Designing a minibinder against an Arm DNA-binding domain-containing protein

The starting design is an 89-residue helical minibinder. Its first two helices and the loop between them sit against strands and loops of the target, an Arm DNA-binding domain-containing protein from Sphingomonadaceae. All structures and binding effects here are computed, and none are measured.

Target sequence: MQKALTNKTLEALKPQTKRYEVHDLHCPGMSVRVSAQGQKVFSVKFRYGLDQKRMKLGVFPRITLATAREKAQDILRQVDEGIDPTKRRRSPDMCGSACKRDPVSGVIGV

Starting design: GPLSEKEMREIIEDIVDDLFDILKLPEDQYDDTYNILVERARRVAEKGIKDPKRILRIIATELKKNNYDTDIIDKIVQKQINKLDRILQ

Here is the predicted structure of the unmutated complex.
Amino acid sequence: MQKALTNKTLEALKPQTKRYEVHDLHCPGMSVRVSAQGQKVFSVKFRYGLDQKRMKLGVFPRITLATAREKAQDILRQVDEGIDPTKRRRSPDMCGSACKRDPVSGVIGV
Amino acid sequence: GPLSEKEMREIIEDIVDDLFDILKLPEDQYDDTYNILVERARRVAEKGIKDPKRILRIIATELKKNNYDTDIIDKIVQKQINKLDRILQ
């Protein structure tokens, strides 16, 4: 479902037996997810490399629609710049197999 | 046959939706859980596994690394496997 979200439409969203999402027409990639318990959570969906990923932006009404759109745009800008926003400030990875390549995260076995 | 990336992601969304609705899991874990499963499915497909049922069983194994009720994981994943049997015939 896709709508031009407003505070009024967000307030009117009712929980259903199963969770659902409403995609924001004005901020492509951002949606509000309504859980069966009635929690309304903004998230942004984007592609990074070969993966499609999602990030939580915040809970309505604790954050506003305007704040959620701003956060989504910041995340999408990071993706455009080649940064995976889901991995900011995390330890470098590990690796899989640490011996097979030398990314920032390292060596197999470490 | 094999599913498109979009079709597999839609199945993974359904699995995560059911998991979180049935177990009433904290909503702040939803997006990370989705990301882990999508990445796992992609990596498995890159290694040449194209049978979507086999990919879904690997996803069930990934979910079982958590403290979730494993019978519920199996039911959720089997529901999707049964749907695939009806679609892929």

On helix 1, binder E5, E13 and D21 form salt bridges with target R47, R54 and R19, respectively. In the loop, binder E27 pairs with target R19 and R33. On helix 2, binder D31 pairs with target R33 and R54, binder N35 hydrogen-bonds to the backbone of target R54, and binder R42 pairs with target D51. Every edit is made to the baseline, meaning the best binder design so far.

1. Is D21E harmful or helpful? Harmful, the prediction suggests. Both side chains form a salt bridge from helix 1 to target R19, but with glutamate the binder shifts its pose. The extra methylene may prevent the same pairing from fitting the original arrangement.

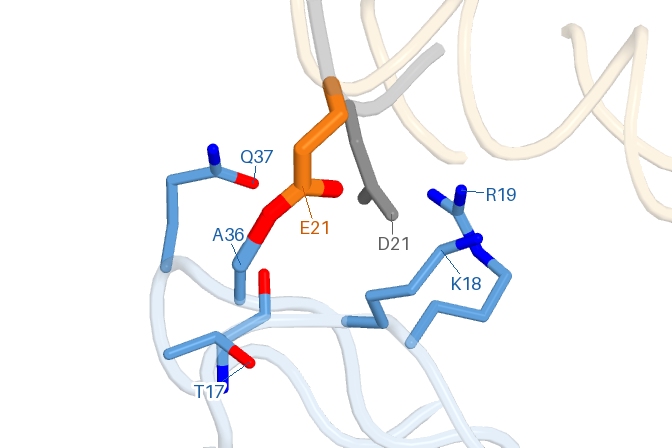
D21E near target T17, K18, R19, A36 and Q37, with the old side chain gray, the new one orange and target residues blue. Each close-up shows one of several predicted models, with close polar atoms joined by dashes; the discussion ignores those that don't recur across predictions.

2. Would the Y30W variant be a stronger or a weaker candidate for binding? Neither; its predicted binding is about the same. The tyrosine on helix 2 rests against target R19 and R33, and tryptophan also reaches target R54. The added contact brings no evident benefit, so the baseline stays.

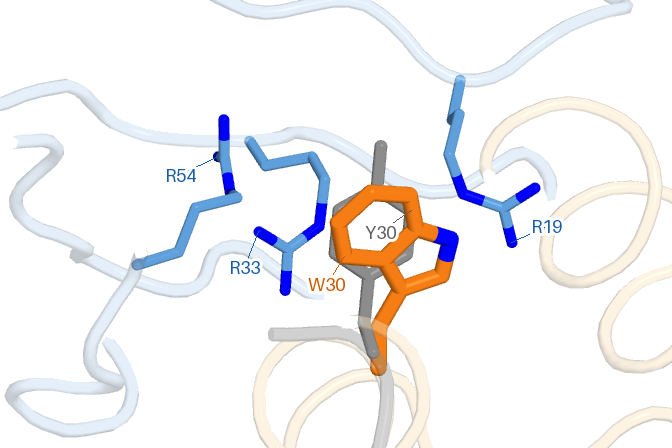
Y30W with target R19, R33 and R54.

3. Rank E27S against the baseline: which binds more strongly? The baseline, by a large predicted margin. The loop glutamate bridges target R19 and R33 and touches target S35, Q39 and V41. Serine manages only a backbone hydrogen bond to target R33 and contact with Q39. Losing both salt bridges is the likely cost.

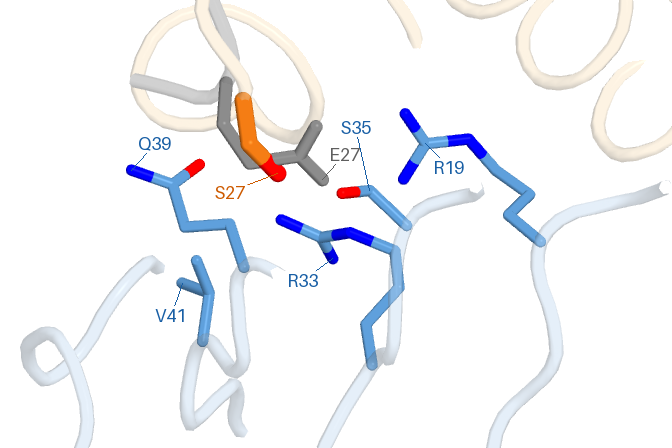
E27S with target R19, R33, S35, Q39 and V41.

4. Does Y30H harm or help? Neither, as modelled, and it is not kept. Histidine lies against target R19 and R33 as tyrosine does. Elsewhere, binder D28 gains contact with target V59, binder N35 and R42 lose contact with target K53 and L50, and binder R9 leaves the like-charged target R47. Three different rings seem to serve equally at binder position 30.

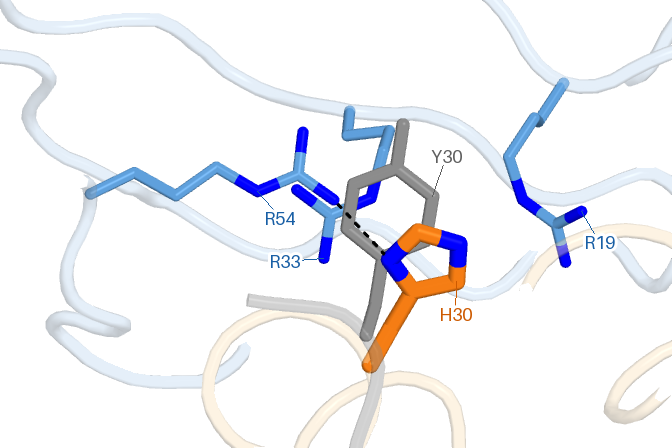
Y30H with target R19, R33 and R54.

5. Would D21G make a stronger or a weaker candidate? Weaker, by prediction. Glycine gives up the salt bridge to target R19 and makes no lasting contact in its place. Its flexibility may also destabilize helix 1.

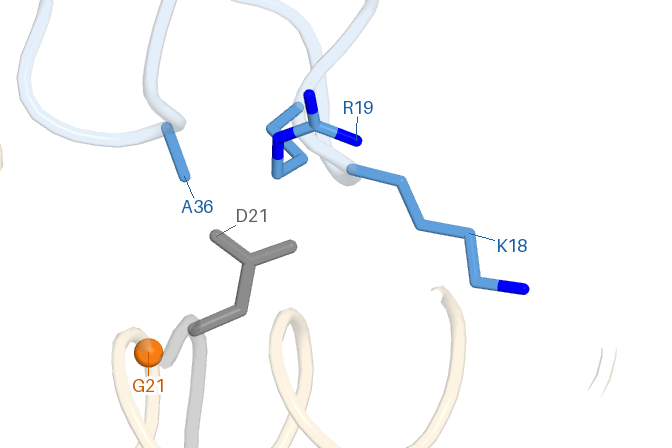
D21G with target K18, R19 and A36.

6. Which binds more strongly, R42Y or the baseline? Neither; they are predicted to be about equal, so arginine stays. Tyrosine on helix 2 still touches target L50 and D51 but cannot form the salt bridge to D51. That charge pair appears dispensable, at least when a large side chain preserves the packing.

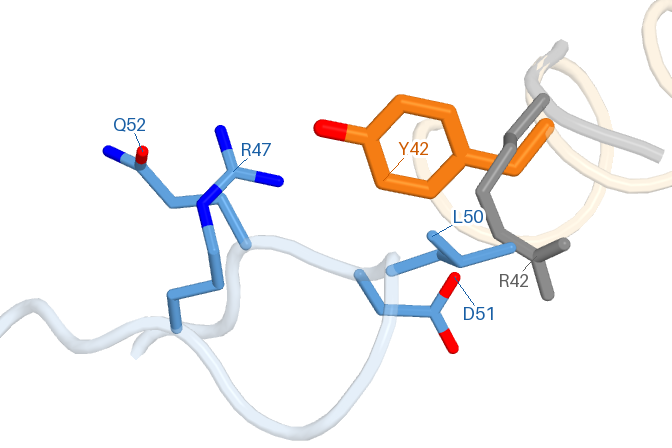
R42Y with target R47, L50, D51 and Q52.

7. Is D21Q harmful or helpful? Harmful to predicted binding. Glutamine trades the salt bridge with target R19 for a hydrogen bond to the backbone of target T17, and the pose moves. Together with glutamate and glycine, this suggests that the position needs both negative charge and the short reach of aspartate.

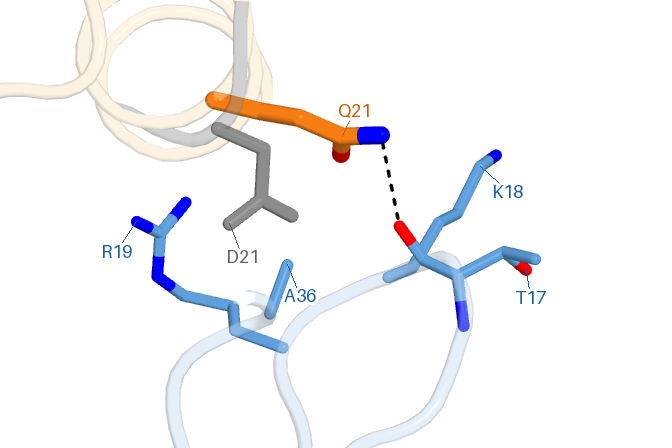
D21Q with target T17, K18, R19 and A36.

8. Would E39Q+E46P be a stronger or a weaker candidate? Neither; it computes as roughly equivalent and is not carried forward. On helix 2, position 39 has no consistent target contact before or after, and proline removes only a glancing touch on target L50. Binder E27 and Y30 also lose contact with target V41 and R19, respectively, at no apparent net cost.

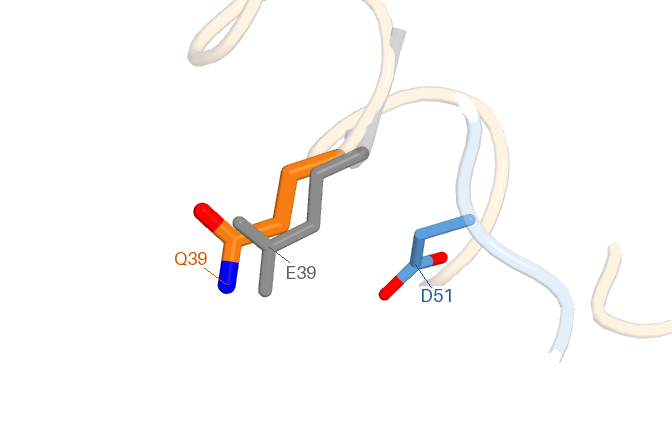
E39Q with target D51.

9. Rank N35W against the baseline: which binds more strongly? The baseline is expected to. The asparagine on helix 2 lies against target K53 and R54 and hydrogen-bonds to the R54 backbone. Tryptophan loses all of this and touches target T86 instead, while binder R9 and R42 part from target R47 and L50. A small polar side chain probably suits the exposed strand backbone better than a bulky ring.

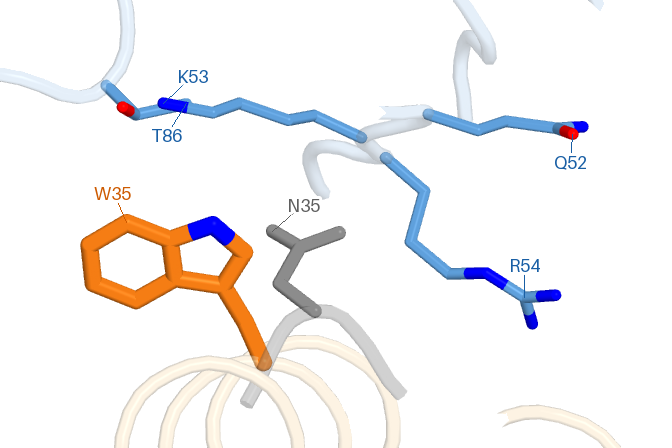
N35W with target Q52, K53, R54 and T86.

10. Is D31F harmful or helpful? Very harmful, according to the prediction. Phenylalanine on helix 2 contacts a broad patch, target R33, V41, S43, R54, M55 and K56, but forfeits the salt bridges to R33 and R54. Binder E13 and D17 now pair with target R33, and binder Y30 hydrogen-bonds to it, while binder E27 and Y30 lose contact with target Q39 and R19. The new contacts apparently cannot replace a carboxylate between two arginines.

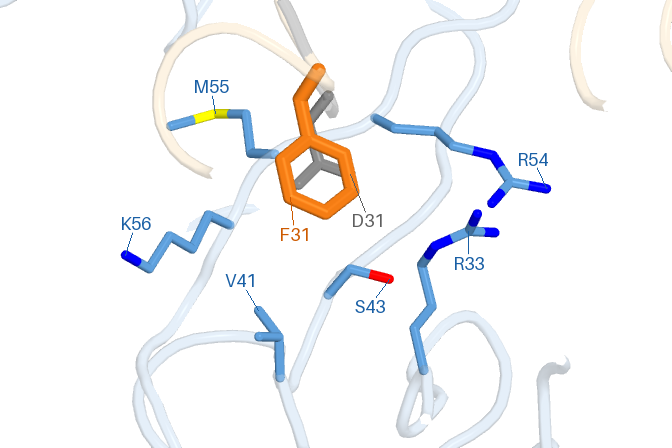
D31F with target R33, V41, S43, R54, M55 and K56.

11. Would E27L+R42E be a stronger or a weaker candidate? Far weaker, as computed. The variant cannot be placed reliably on the target, so its contacts are unknown. Leucine removes the loop charge that pairs with target R19 and R33, and glutamate puts an acid where helix 2 faces target D51. Either could hurt, and this variant does not separate them.

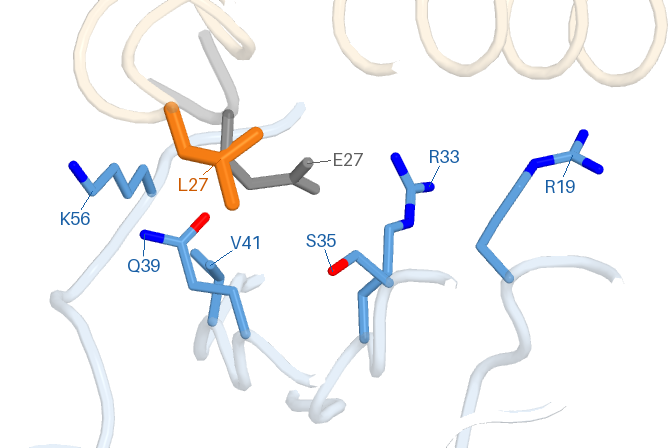
E27L with target R19, R33, S35, Q39, V41 and K56.

12. Which binds more strongly, E27T+Y34F or the baseline? The baseline is predicted to be far stronger. Again the variant's placement is too uncertain to give contacts. Threonine lacks the charge for target R19 and R33, while phenylalanine drops the hydroxyl from a helix 2 ring that rests on target R54 in the baseline. The E27S result casts suspicion on the loop edit, but Y34F may contribute.

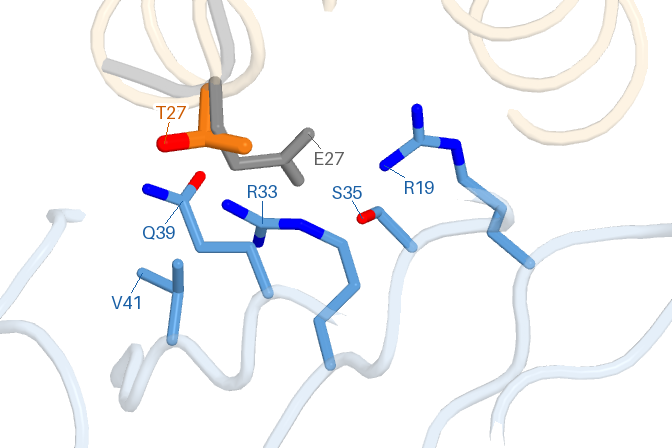
E27T, with the variant laid onto the earlier design's pose, beside target R19, R33, S35, Q39 and V41.

13. Is E27D harmful or helpful? Helpful, the prediction suggests, and this variant becomes the baseline. Aspartate keeps the salt bridges to target R19 and R33 and the contact with V41. It no longer touches target S35 but makes a backbone hydrogen bond to Q39, and binder D31 gains a hydrogen bond to target S43. The shorter acid may seat the loop more snugly while preserving the charge that serine, leucine and threonine lack.

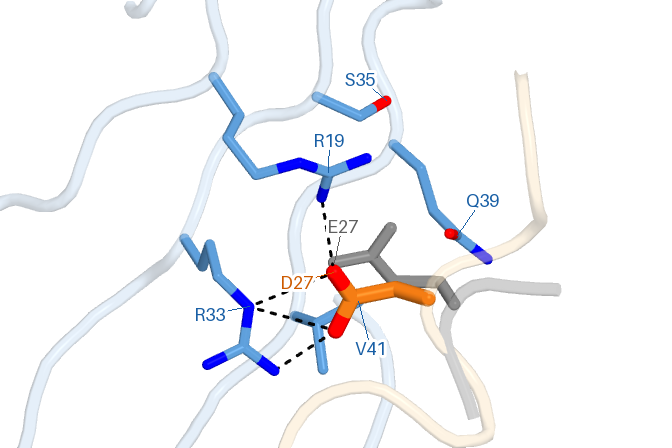
E27D with target R19, R33, S35, Q39 and V41.

14. Would D17E make a stronger or a weaker candidate? Much weaker, as modelled. The aspartate on helix 1 rests against target R19, which glutamate only grazes. Binder L25 gains a backbone hydrogen bond to that arginine, while binder D31 loses contact with target K56 and binder R9 leaves target R47. The longer chain may disturb the fit, though these changes do not readily explain so large a drop.

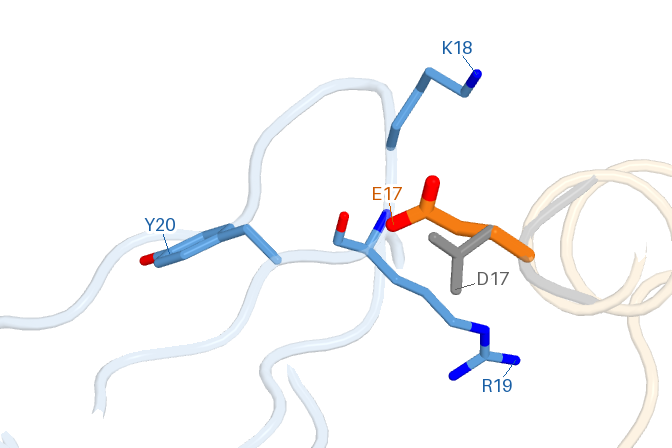
D17E with target K18, R19 and Y20.

15. Rank D28E against the baseline: which binds more strongly? The baseline, by prediction. There, binder D28 in the loop forms a salt bridge with target K56, whereas glutamate hardly meets the lysine. A new contact between binder E39 and target D51 does not make up the difference. The added length probably carries the charge out of position.

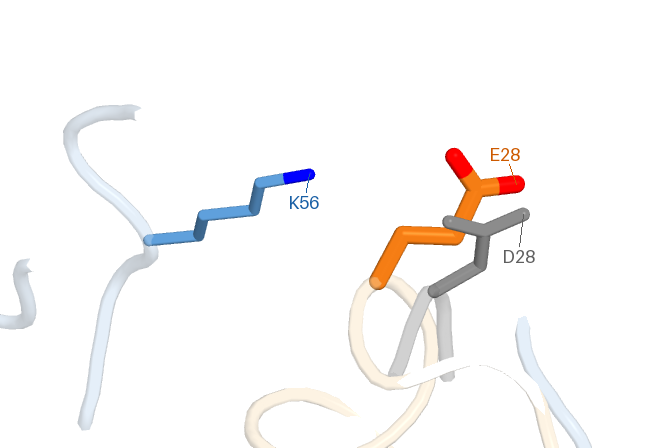
D28E, with the old binder laid onto the new pose, beside target K56.

16. Is F20Y+V38A harmful or helpful? Helpful to predicted binding, and both edits are kept. Either ring at position 20 on helix 1 only brushes target R19, and alanine on helix 2 gives up valine's faint contact with target D51 and Q52. Binder E13 is no longer near target E21, which may ease some repulsion. The contacts otherwise explain little, and neither edit can be credited alone.

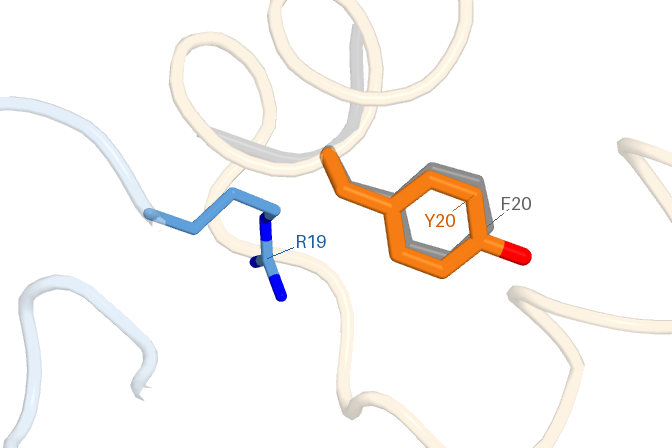
F20Y, with the old binder laid onto the new pose, beside target R19.

The best design overall is F20Y+E27D+V38A, which is predicted to bind far better than the start.

Final design: GPLSEKEMREIIEDIVDDLYDILKLPDDQYDDTYNILAERARRVAEKGIKDPKRILRIIATELKKNNYDTDIIDKIVQKQINKLDRILQ

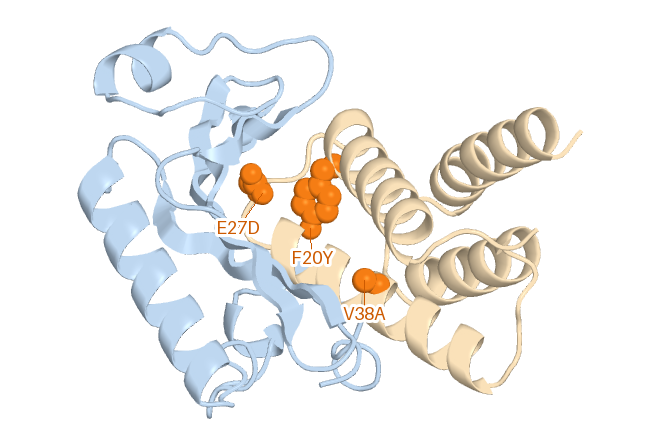
The whole final complex, with the target pale blue, the binder pale orange and side chains that differ from the start as orange spheres.

Against this target, the predictions favor short acidic side chains placed precisely on a basic surface. Binder D27 pairs with target R19 and R33, and binder D31 with target R33 and R54; every variant that removes either charge fares far worse. Binder D17 and D21 beside target R19, and binder D28 beside target K56, support them. Aspartate is favored over glutamate at all four positions where the two are compared.

On helix 2, the predictions favor a small hydrogen-bonding residue at binder position 35, accept several rings at 30, and tolerate arginine or tyrosine at 42. Binder Y20 and A38 are favored as a pair, for reasons that remain unclear. The changes to avoid are neutralizing the central acids, lengthening the interface aspartates, and putting a bulky aromatic at binder position 31 or 35.